Biochemist: The target is a DUF4258 domain-containing protein from Rhodospirillales, and this sequence may be only one domain of it: MVDPKIFQRPVDLGRDLLRTDEAERVIRQRAADTKNVEFRLHAFDRMEEREEQEALNTEDALDILRTGFVLAAPEKARNGWKCKVVKNILGNRDAGVVTIILTDSGALRILTVEWEDW
The starting binder is: MRVFRLPNPTSAPFLALLRALRRLGAPDVYVTIDGDDLYVDPTDPDDDAVVRLADLGLEPVER

Backbone model:
Amino acid sequence: MVDPKIFQRPVDLGRDLLRTDEAERVIRQRAADTKNVEFRLHAFDRMEEREEQEALNTEDALDILRTGFVLAAPEKARNGWKCKVVKNILGNRDAGVVTIILTDSGALRILTVEWEDW
Amino acid sequence: MRVFRLPNPTSAPFLALLRALRRLGAPDVYVTIDGDDLYVDPTDPDDDAVVRLADLGLEPVER
């Protein structure tokens, strides 16, 4: 086991493949500072379309990013890695946040916040 | 990069403003929360978009 106090290897986002555990680590690291999280204006359209009584908001999205899991392989995009972070939220519903890990900055771009049940 | 500031977006008039902002923004409009402020980045706005953002009460700032 590597001594956790001194060894932290940066994730290489320029590779052809990004593992789910690597994506999780990067997302959690970036989301720890709210200023790194950039919401697309349409990120919450799913909440409006469904008129959900328990609509997810920006605080819910941040919680998902900080404590959720990347279960599907990240997809290479033009300027980053498209990932979905999922978490079971209070009240027993699974929620997801579709995000891009940007390779040209330290930011996350949030594309969609949605409930996963159906 | 040009960024616009919208202080205190929590009131009902500000929610209507956020909806108007969504109608103005191309898919390239991104929003960041910093304390009590909302920062809007229209990432490559044409001149018409800049005018419309200002008409909503957004203040251009340097970041």
């Amino acid at each position: 086991m590597v001594d956790p106090k001194i060894f932290q290897r940066p994730v290489d986002l320029g590779r052809d493949l990004l593992r789910t555990d690597e994506a999780e680590r990067v997302i959690r690291q970036r989301a720890a500072d709210t200023k790194n999280v950039e919401f697309r204006l349409h990120a919450f359209d799913r909440m409006e379309e469904r008129e959900e009584q328990e609509a997810l908001n920006t605080e819910d999205a941040l919680d998902i990013l900080r404590t959720g899991f990347v279960l599907a392989a990240p997809e290479k995009a033009r300027n980053g890695w498209k990932c979905k972070v999922v978490k079971n939220i209070l009240g027993n519903r699974d929620a997801g946040v579709v995000t891009i890990i940007l390779t040209d900055s330290g930011a996350l771009r949030i594309l969609t916040v949605e409930w996963e049940d159906w | 990069m040009r960024v616009f500031r919208l202080p205190n977006p929590t009131s009902a008039p500000f929610l209507a403003l956020l909806r108007a902002l969504r109608r103005l923004g191309a898919p390239d409009v991104y929003v960041t929360i910093d304390g009590d402020d909302l920062y809007v980045d229209p990432t490559d706005p044409d001149d018409d978009a800049v005018v419309r953002l200002a008409d909503l009460g957004l203040e251009p700032v340097e970041r």
Everything we discuss, structures and binding effects alike, is computed rather than measured. First, how's binding affected by L18->I, in the binder's helix 1?

Structural biologist: It isn't, really, according to the prediction. Leucine and isoleucine are equally greasy and differ only in shape, which may be why little changes. The baseline has no confidently placed interface, and neither does the mutant, so there are no contacts to compare. L18 stays.

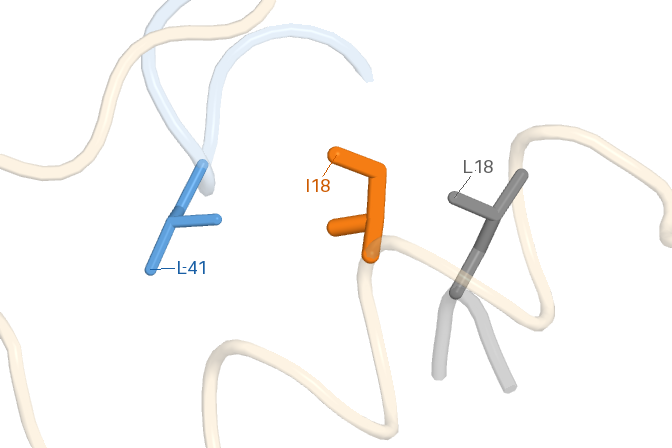
L18->I beside the target's L41, with the old side chain gray, the new one orange and the target's residues blue. Dashes in these pictures mark polar contacts in a single prediction; only those that persist from model to model count as bonds in the text.

Biochemist: Is V31->W a gain-of-affinity substitution? V31 lies in the binder's strand 2.

Structural biologist: No, predicted affinity is about unchanged. Tryptophan is far larger than valine and aromatic, but it isn't confidently placed against the target, and neither was V31. The model therefore gives no sign that the extra surface finds a partner. The baseline keeps V31.

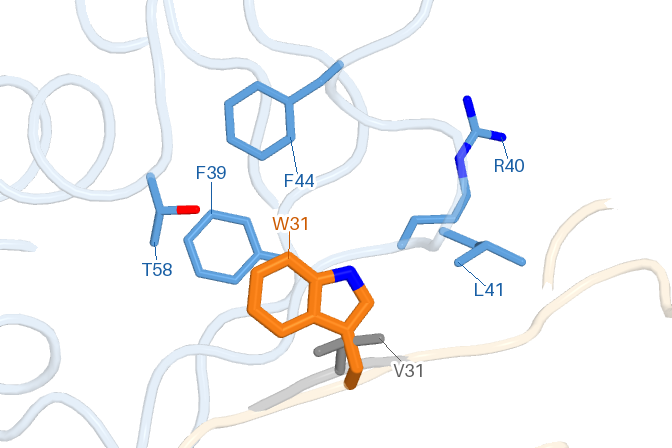
V31->W with the target's F39, R40, L41, F44 and T58.

Biochemist: How would you describe the impact of T32->H, one residue further along that strand, on binding?

Structural biologist: Negative, most likely. The mutant is predicted to bind less well than the baseline. Histidine replaces a small polar side chain with a bulkier aromatic ring, but with no reliable placement before or after, the contacts can't tell us why that hurts. T32 stays.

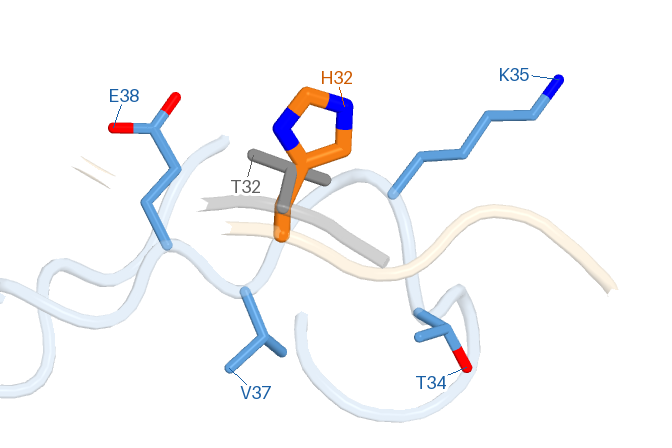
T32->H with the target's T34, K35, V37 and E38.

Biochemist: Kindly let me know what you would expect T32->I to do to the strength of binding, if anything.

Structural biologist: Probably nothing much; the mutant is predicted to be level with the baseline. Isoleucine keeps threonine's branched shape and swaps the hydroxyl for more hydrocarbon. The interface is still not confidently placed, so I wouldn't read a preference into this. T32 remains.

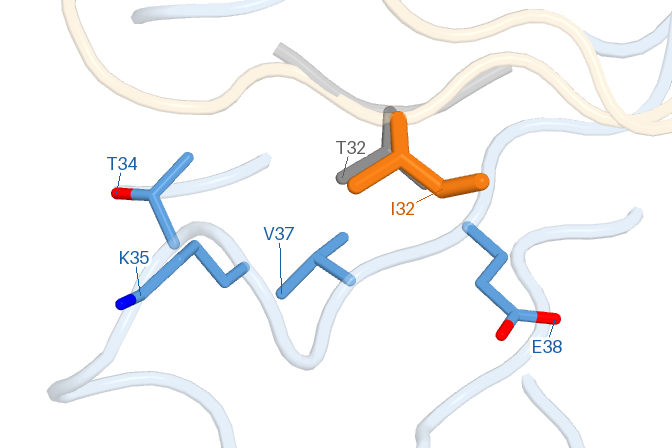
T32->I with the target's T34, K35, V37 and E38.

Biochemist: Does the V31->A variant hold on to the target more tightly?

Structural biologist: Seemingly not; its predicted grip loosens. Alanine is smaller than valine and leaves less hydrophobic surface, which may be the cost. That is only an inference, because neither side chain has a dependable position at the interface. V31 stays in the baseline.

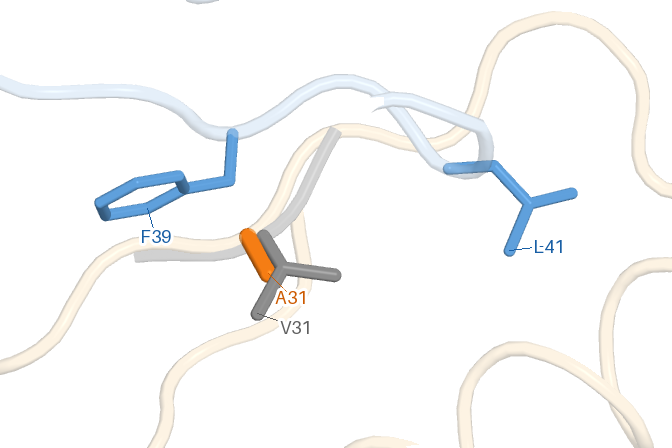
V31->A with the target's F39 and L41.

Biochemist: For the R22->K variant, in helix 1, indicate the direction of any change in binding to the target.

Structural biologist: Upward: binding is predicted to improve. R22 had no confident placement, whereas K22 rests against the target's L41 and H42 and forms salt bridges with D45 and E48. A positive charge suits those two acids, though arginine carries one too, so charge alone doesn't explain the preference for lysine. K22 joins the baseline.

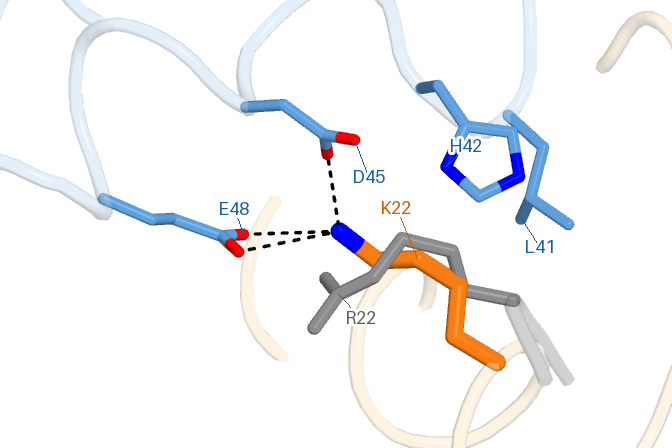
R22->K with the target's L41, H42, D45 and E48.

Biochemist: With K22 in place, how's binding affected by T32->E?

Structural biologist: Negatively, and by a wide margin in the prediction. In the new baseline, T32 lies against the target's K35. E32 has no confident position at all. A negative charge might have been expected to suit K35, so the contacts don't account for the loss. T32 is retained.

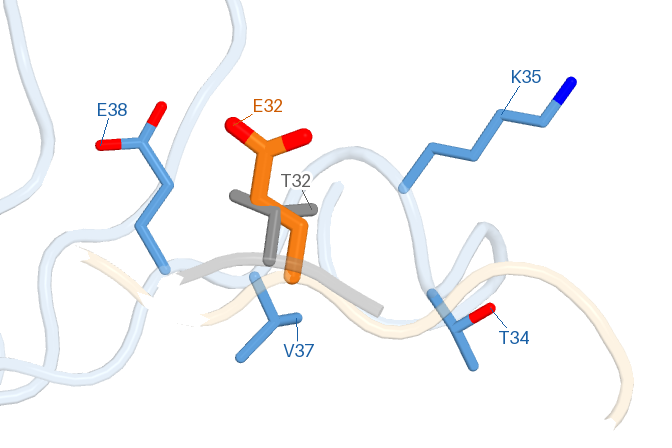
T32->E with the target's T34, K35, V37 and E38.

Biochemist: Is R19->L a gain-of-affinity substitution? R19 is in helix 1.

Structural biologist: No, it is predicted to reduce affinity. R19 lies along the target's E48 and forms a salt bridge with it; L19 makes no lasting contact. The likely reason is that leucine has no charge to offer E48. Elsewhere, the binder's D41 loses its salt bridge with the target's R109 and is no longer close to E38, while the binder's I33 gains contact with T58. R19 stays.

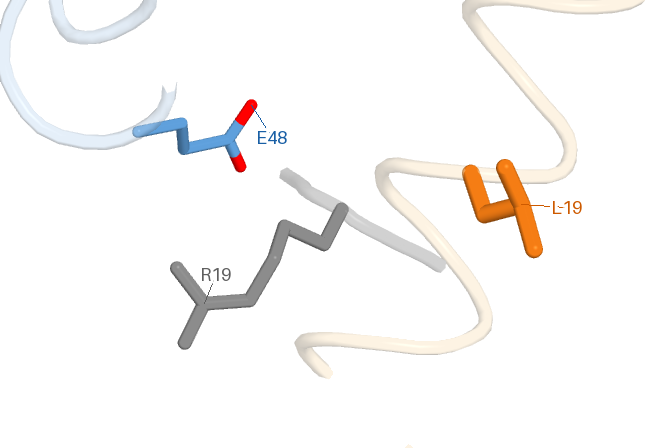
R19->L with the target's E48.

Biochemist: How would you describe the impact of V29->I, in strand 2, on binding?

Structural biologist: Negative, most likely. At the position itself nothing is lost: both residues touch the target's L41 and keep a backbone-to-backbone hydrogen bond with it. The changes are in the neighbors. The binder's F14 and Y30 both lose contact with F39, and D41 moves out of E38's reach. Perhaps the added bulk disturbs the fit around it. The baseline keeps V29.

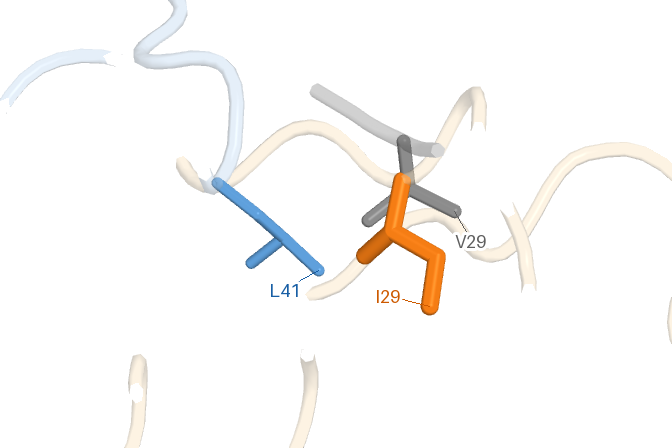
V29->I with the target's L41.

Biochemist: Kindly let me know what you would expect Y30->F, also in strand 2, to do to the strength of binding, if anything.

Structural biologist: Probably strengthen it. Tyrosine and phenylalanine touch the same target residues: E38, F39, R40, R109 and L111. The mutation removes only a hydroxyl, so that polar group probably wasn't earning its place there. The binder's D28 also comes to lie against R40. F30 is carried forward with K22.

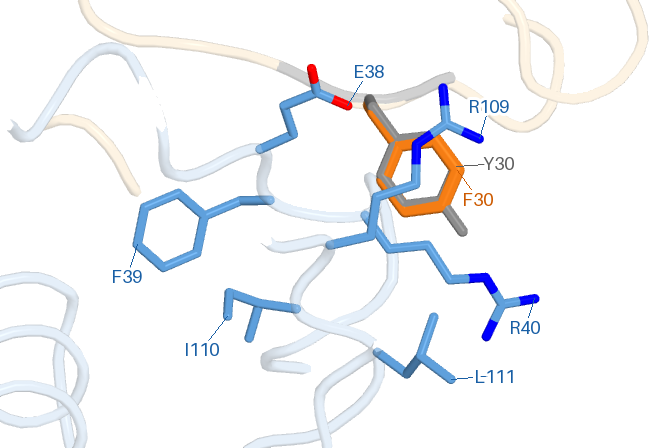
Y30->F with the target's E38, F39, R40, R109, I110 and L111.

Biochemist: T32->I again, now on this newer baseline. Does the variant hold on to the target more tightly?

Structural biologist: Seemingly not; its grip is predicted to loosen. I32 keeps the contact with the target's K35 and adds one with E38, and the binder's I33 reaches T34, but D28 lets go of R40. A greasy side chain probably gains little from lying against two charged residues. T32 stays.

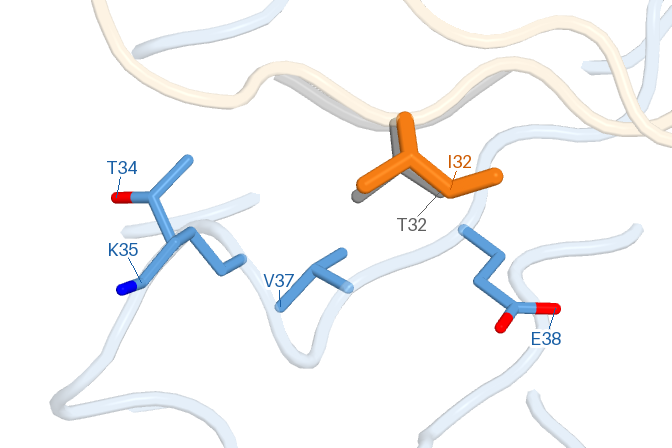
T32->I, on the newer baseline, with the target's T34, K35, V37 and E38.

Biochemist: For the V31->I variant, indicate the direction of any change in binding to the target.

Structural biologist: Downward: binding is predicted to deteriorate. The backbone-to-backbone hydrogen bond with the target's F39 survives. Around it, the binder's L15 loses N57, F30 loses L111 and D41 is no longer near E38, while I33 picks up T58. The larger side chain may be nudging its neighbors out of place. V31 is kept.

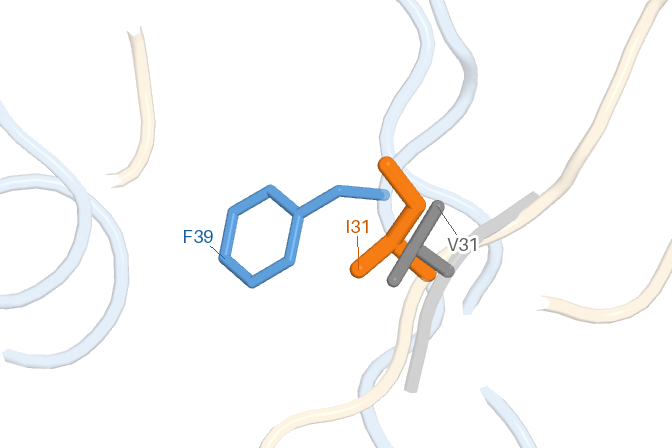
V31->I with the target's F39.

Biochemist: How's binding affected by D41->K, in strand 3?

Structural biologist: Positively, and the predicted gain is large. D41 pairs with the target's R109 but sits uncomfortably near E38, which is also negative. K41 reverses this, forming a salt bridge with E38 while lying close to the like-charged R109. The balance apparently favors satisfying E38, even though F30 loses its contact with F39. The baseline now carries K22, F30 and K41.

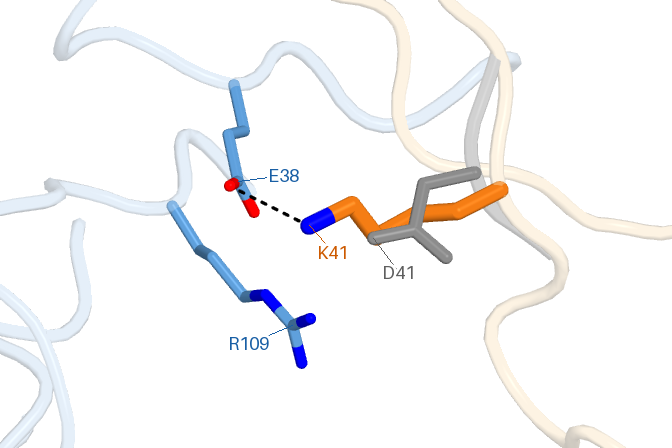
D41->K with the target's E38 and R109.

Biochemist: Is K41->R a gain-of-affinity substitution?

Structural biologist: No, it is predicted to reduce affinity sharply. R41 keeps both the salt bridge with E38 and the awkward closeness to R109, so charge can't be the difference. Arginine's bulkier head group may fit less well: the binder's D28 loses its salt bridge with R40 and F30 loses L111, while I33 gains T34. K41 stays.

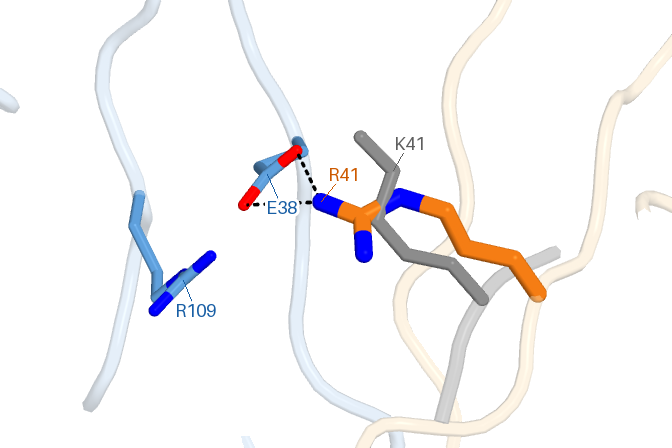
K41->R with the target's E38 and R109.

Biochemist: How would you describe the impact of I33->W, in strand 2, on binding?

Structural biologist: Negative, most likely, and strongly so. I33 only grazes the target's T34, K35 and T58, while W33 lies firmly against T34 and T58. The binder's T32 also gains side-chain hydrogen bonds to the backbone of T34 and V37 and touches E38, though it leaves K35. On contacts alone this looks like an advance, so they don't explain the predicted loss. I33 remains.

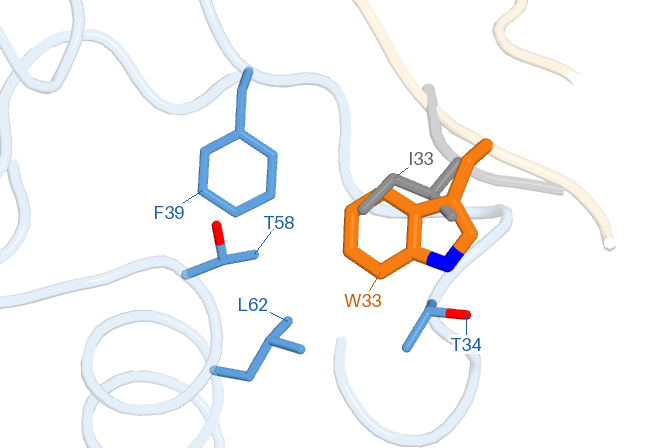
I33->W with the target's T34, F39, T58 and L62.

Biochemist: Kindly let me know what you would expect F30->H to do to the strength of binding, if anything.

Structural biologist: Probably weaken it a great deal. H30 touches the target's F39, R40 and R109 but gives up E38 and L111. Two salt bridges also vanish: the binder's D28 with R40, and K41 with E38. Histidine is aromatic but more polar than phenylalanine, which probably suits this spot less. F30 holds its place.

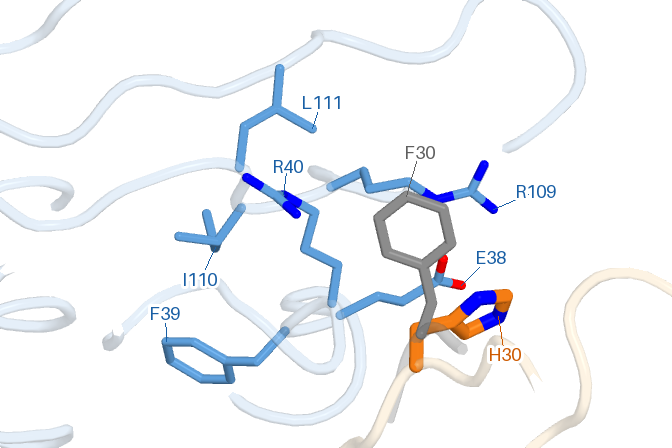
F30->H with the target's E38, F39, R40, R109, I110 and L111.

Biochemist: Does the L21->K variant, in helix 1, hold on to the target more tightly?

Structural biologist: Seemingly not; its grip is predicted to loosen badly. K21 still touches the target's L41 and adds salt bridges with D45 and E48. Meanwhile the binder's F14 swaps F39 and T58 for N57, L15 loses F44, and P13 gains T58 and E59. The new charge pairs probably don't repay the disrupted hydrophobic packing. L21 stays.

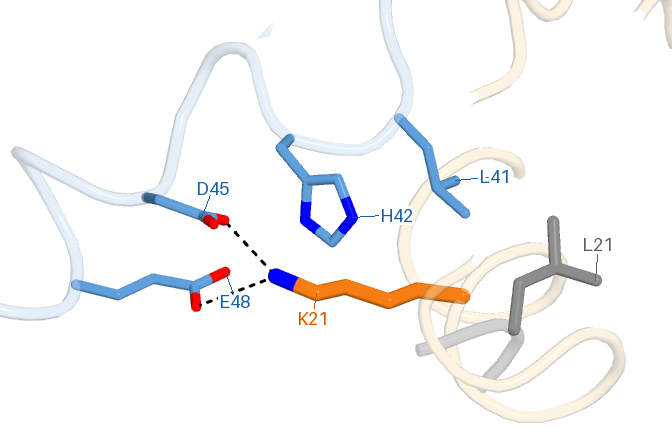
L21->K with the target's L41, H42, D45 and E48.

Biochemist: For the V29->R variant, indicate the direction of any change in binding to the target.

Structural biologist: Downward: binding is predicted to deteriorate severely. V29 rests on the target's L41 and shares a backbone-to-backbone hydrogen bond with it; R29 has no confident placement. A long, charged side chain is probably a poor match for greasy L41. V29 stays.

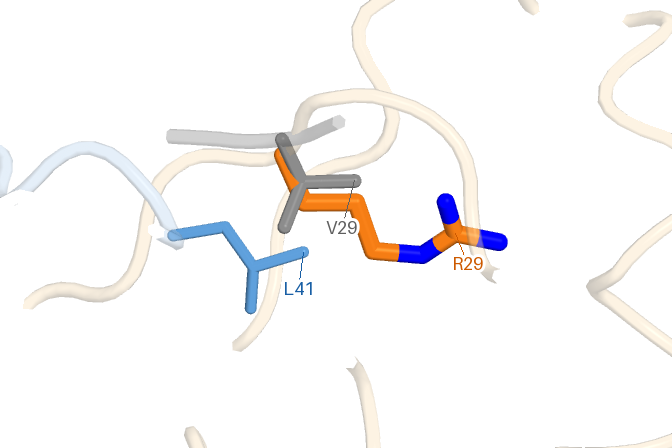
V29->R with the target's L41.

Biochemist: Which design does that leave as the overall best?

Structural biologist: The one combining R22->K, Y30->F and D41->K. It is predicted to bind far better than the starting design, with a confidently placed interface. Its sequence is: MRVFRLPNPTSAPFLALLRALKRLGAPDVFVTIDGDDLYVKPTDPDDDAVVRLADLGLEPVER

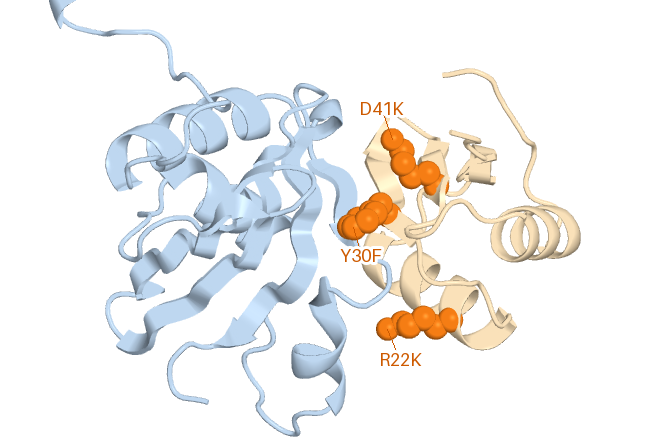
The whole final complex, target pale blue and binder pale orange, with the side chains that differ from the start as orange spheres.

Biochemist: So what does this target want from a binder?

Structural biologist: The predictions favor three things. First, a hydrophobic helix face: F14, L15, L18 and L21 cover the target's F39, F44, L41, N57 and T58. Lysine at 21 is predicted to cost a lot, even with new salt bridges.

Second, charges matched to the target's own. R19 pairs with E48, K22 with D45 and E48, D28 with R40, and K41 with E38. Lysine is favored over arginine at both 22 and 41, so matching the charge isn't enough.

Third, a well-fitted strand 2. Position 29 favors valine over isoleucine or arginine, and position 30 favors phenylalanine over tyrosine or histidine. At 31, valine is favored over alanine and isoleucine; tryptophan came out level, but only before the interface was confidently placed. Threonine suits 32 best so far: glutamate and histidine are predicted to hurt, and isoleucine went from neutral to harmful as the baseline changed. At 33, avoid tryptophan, however good its contacts look.

The broader caution is that added bulk or an extra contact is no guarantee of tighter predicted binding. Whether any of these designs truly binds is still unknown.